The target was a Coat F domain protein from Bacillota.

Target sequence: MEMNTNNQGMQNNQGAKKLDSNNLKVLEDQLGYESLMNKKFATYADYCSDTELKNLCQQGAQKHKQHYNELLNYLNSHQ

Starting antibody Fv, each chain numbered sequentially: VH: EVQLVESGGGLVQPGGSLRLSCAASGFTFSDAHMSWVRQAPGKGLEWVSVIFYIGLIFYADSVKGRFTISRHNSKNTLYLQMNSLRAEDTAVYYCARLHFGFDVWGQGTTVTVSS VL: DIVMTQSPSFLSASVGDRVTITCRASQGIDDQVLAWYQQKPGKAPKLLIYAASRLQSGVPSRFSGSGSGTEFTLTISSLQPEDFATYYCQQDVLPPPITFGQGTKLEIK

Modelled complex:
């Protein structure tokens, strides 16, 4: 699944351009993916006893949460 | 266009080494989880290794200690260093992007381990 | 390790038939980690279905997926000549290993 998103600053998104239905579906699928990966890494981190492995999984969870939030902001700015 | 292109396969003797490369294009490589999947002649698909973009790495038990996955994000390239090769490592090796499932695959590169 | 077992391993069918392939996981899995692939001889696998039931872009609507827990199905509603291939299910639970079913070879009758 491939998305052509640009978060090079909010000023580059030309204001309220609406997403077509196909692009909206792709973005919604990508949001679902980021949410799933956040959950998978967070869940595995809870089971890890090794400190370095736990920290990597927590970092993975945080990065997917960050990607989720960036995609959500992009969606909200194009409604 | 999203594309993965493997290279580096060939004929090698048991105990030898080989390094596979996978050139990626059409997507932000540094944000992608990447994997190697292999298929022995006439057999099914076997996962080999995954590298998550945060640097977390896992290997199949059959290759652990012998194979090393790595990535070079500025070159958009995934690697698989294969050491101590055995006959059972003979396969087509695919580079794949891990998303919901493996959504992008290369065409594969063939590794033959034979005397 | 989560073992994925496909049924049947081999299937002979005619163009126009409805075909169902079953994949059973050795333990319950989130349907979001379940995928189906098609592979033709000499070609890389191609993703058909992700998250158990979602159709990948560019895949014909005659393909569908369903199931949850330990049992998942791939259905081809009206078989076409280009559908004769080997089909694999796959799970992606963390931690690995990522595992595939043994494959189902679908041949023309």
């Amino acid at each position: 699944m491939e998305m052509n998103t640009n978060n090079q600053g909010m000023q580059n998104n030309q204001g309220a351009k609406k997403l077509d239905s196909n692009n909206l579906k792709v973005l919604e699928d990508q949001l679902g993916y980021e949410s799933l990966m956040n959950k998978k890494f967070a869940t595995y981190a809870d089971y890890c006893s090794d400190t370095e492995l736990k920290n990597l999984c927590q970092q993975g969870a945080q990065k997917h949460k960050q990607h989720y939030n960036e995609l959500l902001n992009y969606l909200n700015s194009h409604q | 266009e999203v594309q993965l292109v493997e290279s580096g396969g060939g004929l090698v003797q048991p105990g030898g080494s080989l390094r596979l490369s996978c050139a990626a294009s059409g997507f932000t490589f540094s944000d992608a989880h990447m994997s190697w999947v292999r298929q022995a002649p006439g057999k099914g698909l076997e996962w080999v290794s995954v590298i998550f973009y945060i640097g977390l790495i896992f290997y199949a038990d059959s290759v652990k200690g012998r194979f090393t996955i790595s990535r070079h994000n500025s070159k958009n390239t995934l690697y698989l260093q294969m050491n101590s090769l055995r006959a059972e490592d003979t396969a087509v090796y695919y580079c794949a992007r891990l998303h919901f499932g493996f959504d992008v695959w290369g065409q594969g590169t063939t590794v033959t381990v034979s005397s | 390790d989560i073992v994925m077992t496909q049924s049947p391993s081999f299937l002979s069918a005619s163009v126009g038939d409805r075909v169902t392939i079953t994949c059973r996981a050795s333990q319950g899995i989130d349907d979001q980690v379940l995928a189906w692939y098609q592979q033709k001889p000499g070609k890389a696998p191609k993703l058909l279905i992700y998250a158990a039931s979602r159709l990948q872009s560019g895949v014909p609507s005659r393909f569908s997926g369903s199931g949850s827990g330990t049992e998942f199905t791939l259905t081809i509603s009206s078989l076409q000549p280009e559908d004769f291939a080997t089909y694999y299910c796959q799970q992606d639970v963390l931690p690995p290993p990522i595992t595939f079913g043994q494959g189902t070879k679908l041949e023309i009758k």

Every structure and outcome here reflects a model's prediction of the interface, not a laboratory measurement.

The first step, heavy H99Y, was predicted to improve binding, and the variant became the incumbent. In CDR-H3, His99 had rested against target Met1 and Tyr33 and hydrogen-bonded to target Gln30. Tyrosine kept the packing but lost the bond, and light Val33 came away from target Lys40. A larger ring may have suited this surface, but the contacts did not explain the gain.

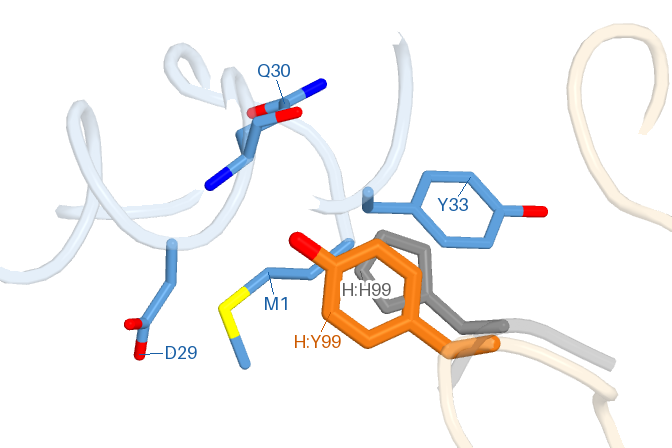
Heavy H99Y, with the old side chain in gray, the new one in orange, and target Met1, Asp29, Gln30 and Tyr33 in blue. Here and below, any dashes link polar atoms that lie close in one sampled model; some don't hold up in repeat predictions, and the text doesn't count them.

Light L94W, in CDR-L3, was predicted to be harmless but no better, so the incumbent stayed. Leucine had lain against target Lys40, Phe41 and Tyr44, and tryptophan also reached target Met37. Heavy Phe52, Ile54 and Leu56 picked up contacts with target Met37, Leu56 and Phe41, respectively. The extra nonpolar packing brought no evident advantage.

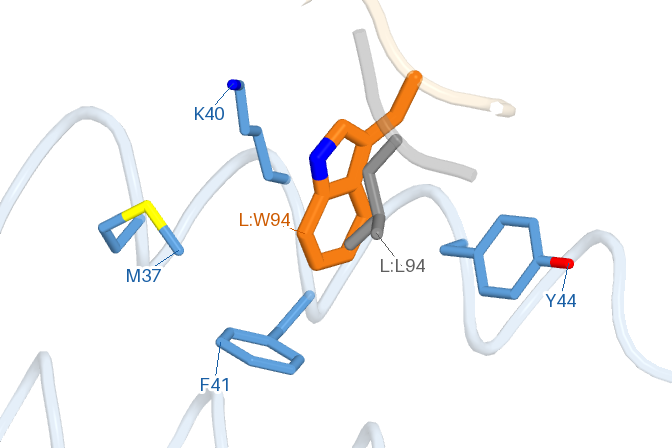
Light L94W beside target Met37, Lys40, Phe41 and Tyr44.

At the same position, light L94F was predicted to impair binding and was dropped. Phenylalanine met target Lys40, Phe41 and Tyr44 just as leucine had, while heavy Phe52 gained target Met37. These contacts left the decline unexplained. Bulk alone was an unlikely cause, since the larger tryptophan had been tolerated.

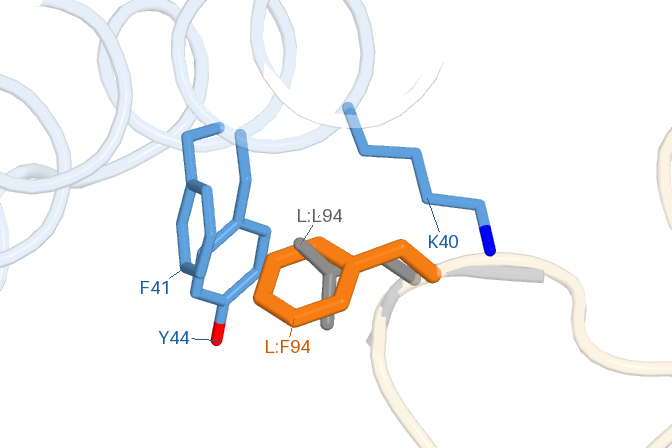
Light L94F with target Lys40, Phe41 and Tyr44.

The next swap, light Q32T in CDR-L1, was predicted to be very harmful and was discarded. Glutamine had leaned on target Leu36, whereas the threonine variant could not be placed reliably on the target. A short side chain that branches near the backbone may have lacked the reach, or altered the loop's shape.

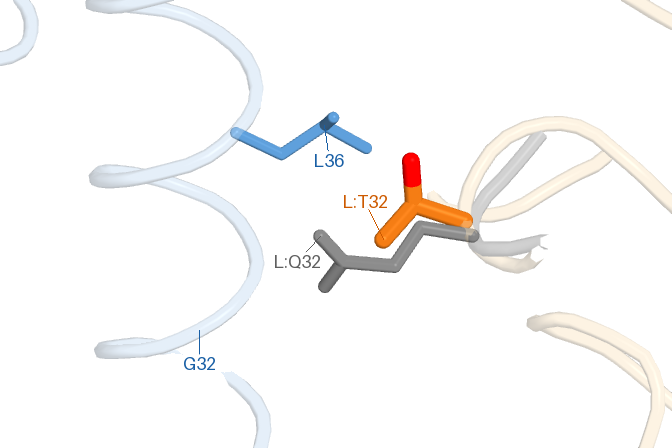
Light Q32T, laid onto the earlier design's pose, near target Gly32 and Leu36.

Heavy Y99N was predicted to impair binding severely, and tyrosine was retained. Its ring had covered target Met1 and Tyr33, but with asparagine the model found no convincing arrangement of the complex. The small polar amide may have been a poor substitute on that surface in this design, though there were no dependable new contacts to check this against.

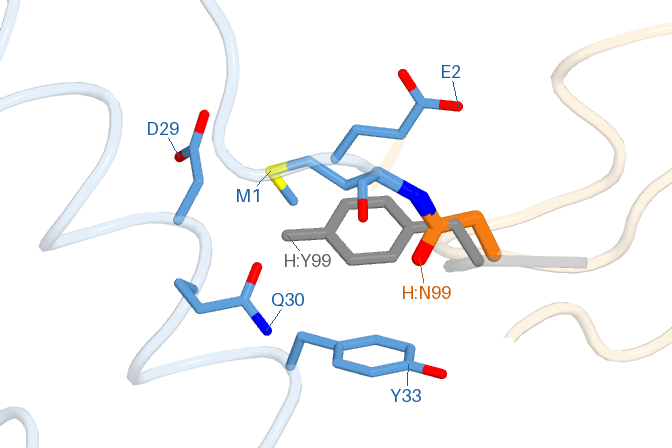
Heavy Y99N among target Met1, Glu2, Asp29, Gln30 and Tyr33.

In CDR-H1, heavy D31G was predicted to be neutral and was not carried forward. Aspartate had only grazed target Glu2, and glycine made no lasting contact. Removing an acid near another acid might have eased repulsion, but this position seemed too peripheral to matter.

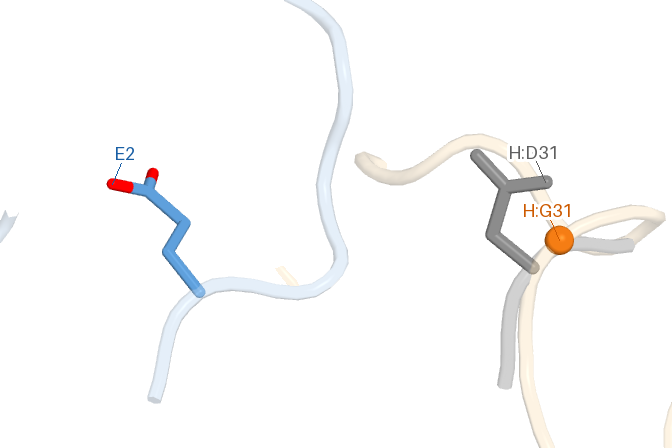
Heavy D31G next to target Glu2.

With light P95G, the swap was predicted to be strongly harmful, so the incumbent stood. This CDR-L3 proline had sat against target Tyr44, which glycine hardly reached. Neighbouring light Leu94 also lost target Phe41 and Tyr44, although heavy His33 gained target Phe41 and heavy Phe52 gained target Met37 and Tyr44. Proline probably supplied both a nonpolar surface and the stiffness that held its neighbour in position.

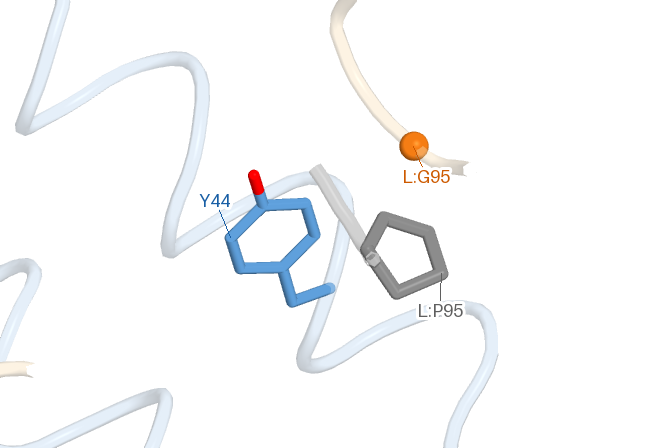
Light P95G and target Tyr44.

Heavy H33D, in CDR-H1, was predicted to impair binding greatly and was set aside. Histidine had formed a hydrogen bond with target His64, and the aspartate variant had no trustworthy docking position. One plausible cost was bringing a negative charge close to the target's nonpolar Met37 and Phe41, since a carboxylate gives up its surrounding water reluctantly.

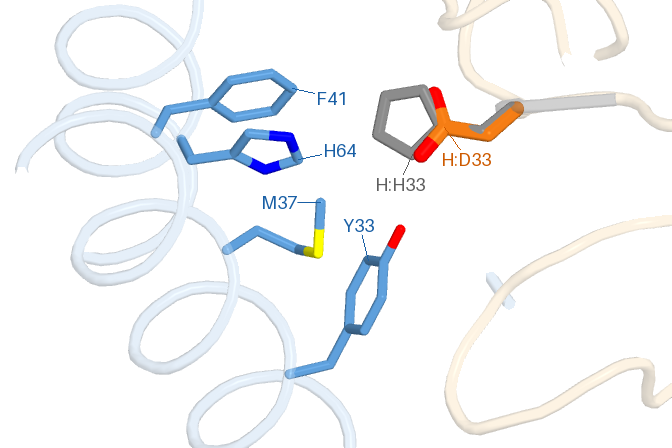
Heavy H33D, superimposed on the earlier design's pose, with target Tyr33, Met37, Phe41 and His64.

The paired swaps heavy F100V/light R54K were predicted to be very harmful, and neither was kept. In CDR-H3, Phe100 had spread across target Asp29, Gly32, Tyr33 and Leu36, of which valine reached only Tyr33. In CDR-L2, Arg54 had formed a salt bridge with target Asp29, while lysine found no steady partner despite its equal charge. The binder shifted, with heavy Tyr99 leaving target Met1 and heavy Phe52 meeting target Met37. The missing ring, the missing salt bridge or both could have been responsible.

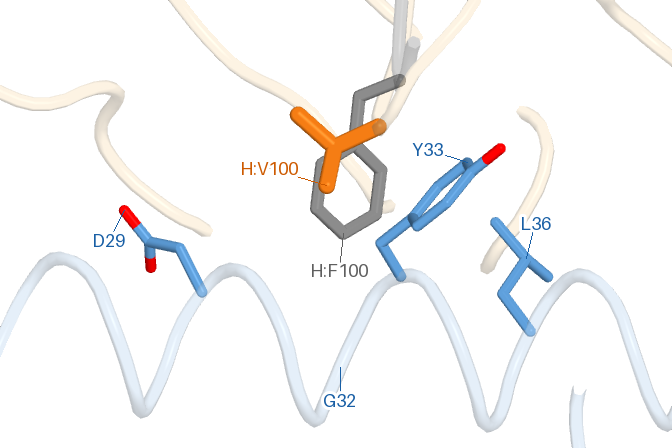
Heavy F100V against target Asp29, Gly32, Tyr33 and Leu36.

Heavy H33N/F100Y was predicted to be helpful, and both swaps entered the incumbent. Where heavy His33 had hydrogen-bonded to target His64, asparagine bonded to target Tyr33. Heavy Tyr100 preserved the ring's packing against target Gly32, Tyr33 and Leu36, and added hydrogen bonds to the backbone of target Asp29 and Tyr33.

The binder also settled differently. Heavy Phe52 gained target Met37 and Tyr44, heavy Tyr53 exchanged target Lys63 for Phe41, and heavy Ile54 and Tyr99 left target Gly60 and Met1, respectively. A ring bearing a hydroxyl plausibly suited the exposed helix around the target's glycine, and neutral asparagine offered hydrogen bonding without aspartate's charge. Neither swap was tested alone, so the credit could not be divided.

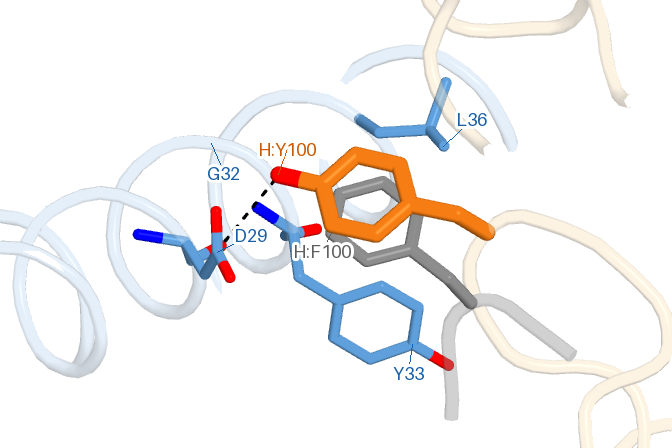
Heavy F100Y alongside target Asp29, Gly32, Tyr33 and Leu36.

The next step, light R54K/D92W, was predicted to impair binding sharply and was rejected. Light Arg54 and Asp92 had made salt bridges with target Asp29 and Lys40, respectively, and after the swaps the complex could not be modelled with confidence. Tryptophan put a large uncharged ring in place of the CDR-L3 acid, and lysine lacked arginine's broad hydrogen-bonding tip. Disrupted charge pairing was a likely cause, though either swap might have dominated.

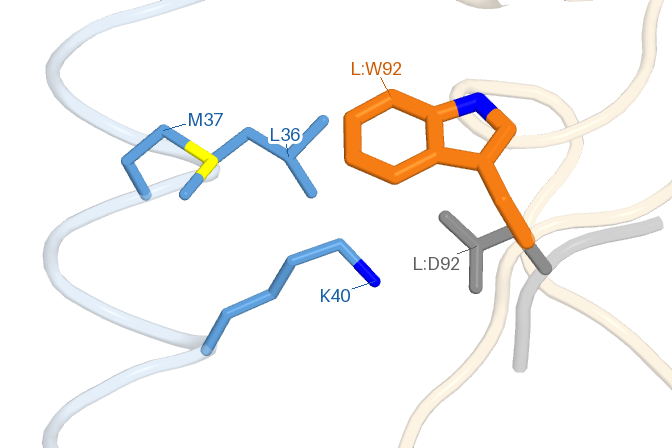
Light D92W near target Leu36, Met37 and Lys40.

Together, heavy F52G/light P95M were predicted to be highly harmful, leaving the incumbent in place. Phe52 in CDR-H2 had nestled among target Met37, Phe41 and Tyr44, and glycine held none of them. Light Pro95, by now resting on target Tyr47, gave way to a methionine that touched both target Thr43 and Tyr47.

Heavy Tyr100 gained a hydrogen bond to the backbone of target Gly32. However, heavy Asn33 lost its bond to target Tyr33, heavy Tyr53 its packing with target His64, and light Pro96 its contact with target Tyr44. Uncovering the hydrophobic patch seemed the simplest explanation, but a looser CDR-L3 could also have contributed.

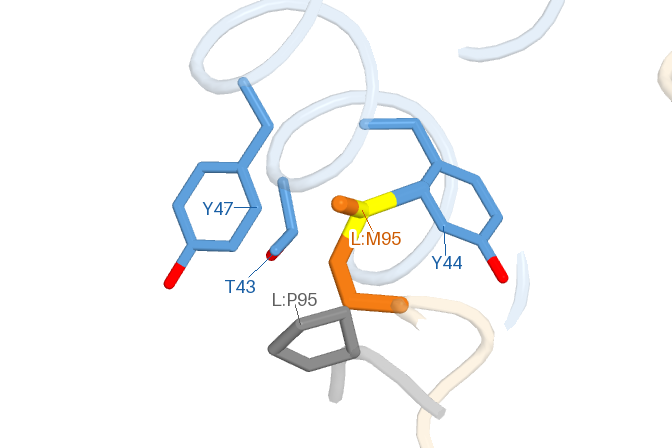
Light P95M with target Thr43, Tyr44 and Tyr47.

Light V93G was predicted to improve binding and gave the new incumbent. This CDR-L3 valine had had no stable contact with the target, whereas glycine hydrogen-bonded through its backbone to target Tyr44. Light Asp92 added a bond from its own backbone to target Lys40, and light Gln32 came to rest on target Leu36. Heavy Tyr100 traded its bond to the backbone of target Asp29 for one to Gly32, while light Leu94 and Pro95 released target Tyr44 and Tyr47, respectively. Glycine's flexibility may have let the loop turn its main chain toward the target.

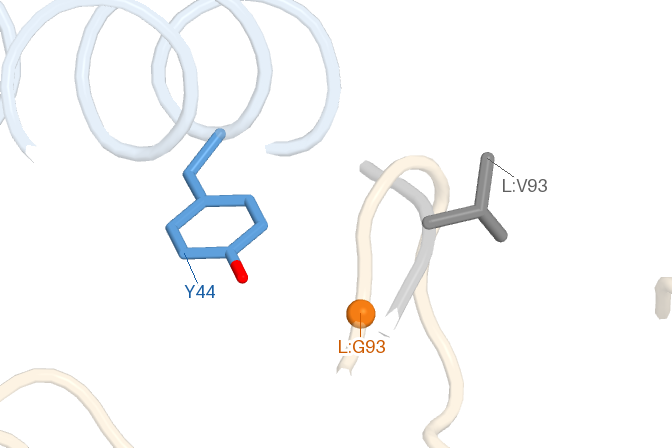
Light V93G at target Tyr44, with the old binder laid onto the new pose.

The combination heavy Y99N/light V33G was predicted to be harmful and was not adopted. Heavy Tyr99 had been hydrogen-bonding to target Gln30 and lying against target Tyr33, and asparagine kept only the latter contact. Light Val33 had skimmed target Leu36 and Lys40, and glycine skimmed only Leu36. Light Asp92 gained packing with target Lys40, but light Gln32 slipped off target Leu36. The cost could have come from asparagine, which had fared badly before, or from a more mobile CDR-L1.

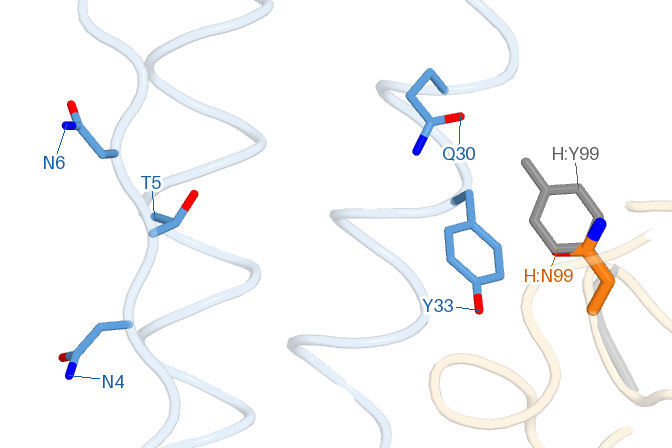
Heavy Y99N amid target Asn4, Thr5, Asn6, Gln30 and Tyr33.

Heavy Y99G was predicted to be harmless, though without a gain it did not replace the incumbent. Glycine gave up the hydrogen bond to target Gln30 and only brushed target Tyr33. The tyrosine's contacts therefore appeared dispensable in this design. Loss of the ring could not by itself account for both asparagine results, which may have depended on the amide or on the other residues present.

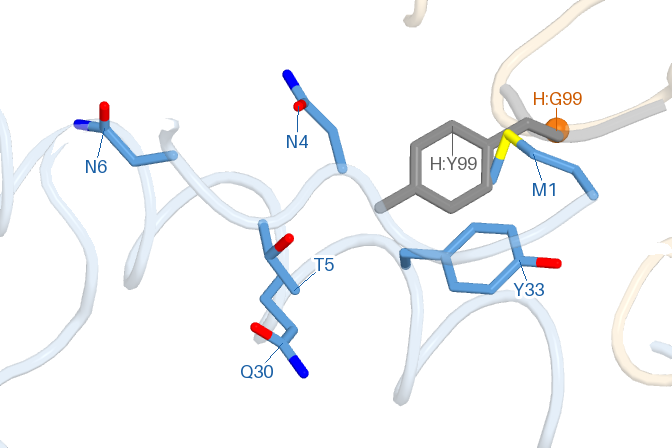
Heavy Y99G with target Met1, Asn4, Thr5, Asn6, Gln30 and Tyr33.

In CDR-H2, heavy Y53L was predicted to impair binding, so tyrosine stayed. It had pressed against target Phe41 and His64 and hydrogen-bonded to that histidine. Leucine made no persistent contact, and heavy Ile54 lost target Cys57. Hydrophobicity alone seemed insufficient where a flat ring with a polar tip could engage both target side chains.

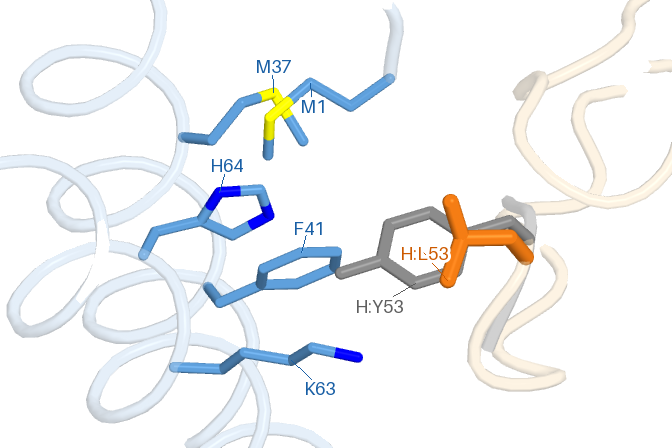
Heavy Y53L near target Met1, Met37, Phe41, Lys63 and His64.

Heavy F52Y was predicted to leave binding about unchanged, and the incumbent was kept. Tyrosine retained phenylalanine's packing with target Met37, Phe41 and Tyr44, extended it to target Lys40, and hydrogen-bonded to that lysine and to target Tyr44. The new bonds may only have repaid the cost of taking the hydroxyl out of water.

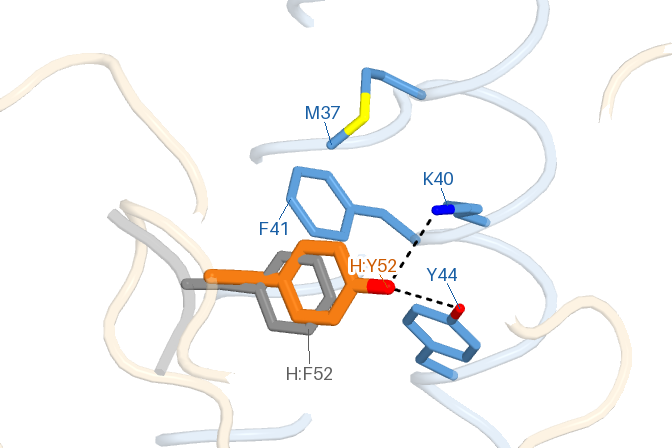
Heavy F52Y among target Met37, Lys40, Phe41 and Tyr44.

The best design overall carried heavy H33N/H99Y/F100Y and light V93G. Together these swaps were predicted to improve binding greatly over the start, and the interface was modelled with confidence.

Final sequence: VH: EVQLVESGGGLVQPGGSLRLSCAASGFTFSDANMSWVRQAPGKGLEWVSVIFYIGLIFYADSVKGRFTISRHNSKNTLYLQMNSLRAEDTAVYYCARLYYGFDVWGQGTTVTVSS VL: DIVMTQSPSFLSASVGDRVTITCRASQGIDDQVLAWYQQKPGKAPKLLIYAASRLQSGVPSRFSGSGSGTEFTLTISSLQPEDFATYYCQQDGLPPPITFGQGTKLEIK

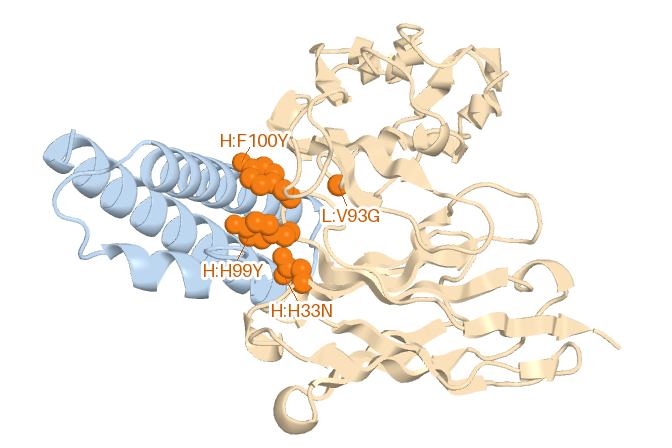
The whole final complex, with the target in pale blue, the binder in pale orange and the side chains that differ from the start as orange spheres.

For this target, the predictions favored a binder that covered its helical surface with aromatic and nonpolar side chains. Target Met37, Phe41 and Tyr44 suited phenylalanine or tyrosine at heavy 52, with tyrosine at heavy 53 reaching on to target His64. Heavy Ile54, Leu56 and Phe58 completed that patch. Around target Gly32, Tyr33 and Leu36, the preference was for a ring at heavy 100, best as tyrosine paired with neutral asparagine at heavy 33, and for glutamine at light 32.

The favored design also matched charges, with light Arg54 facing target Asp29, light Asp92 facing target Lys40, and light Asp30 facing target Lys39. CDR-L3 did best with glycine at light 93, whose backbone reached target Tyr44, leucine or tryptophan at 94, and proline retained at 95, while light Pro96 lay against target Tyr44 and Tyr47.

The predictions argued against aspartate at heavy 33, leucine at heavy 53, threonine at light 32, phenylalanine at light 94 and glycine at light 95. They also disfavored asparagine at heavy 99, even though the final design tolerated glycine there. Removing the rings at heavy 52 or 100, or swapping the salt-bridging light Arg54 and Asp92, looked costly, though this was seen only in paired swaps. Extra contacts alone were no guarantee of better predicted binding.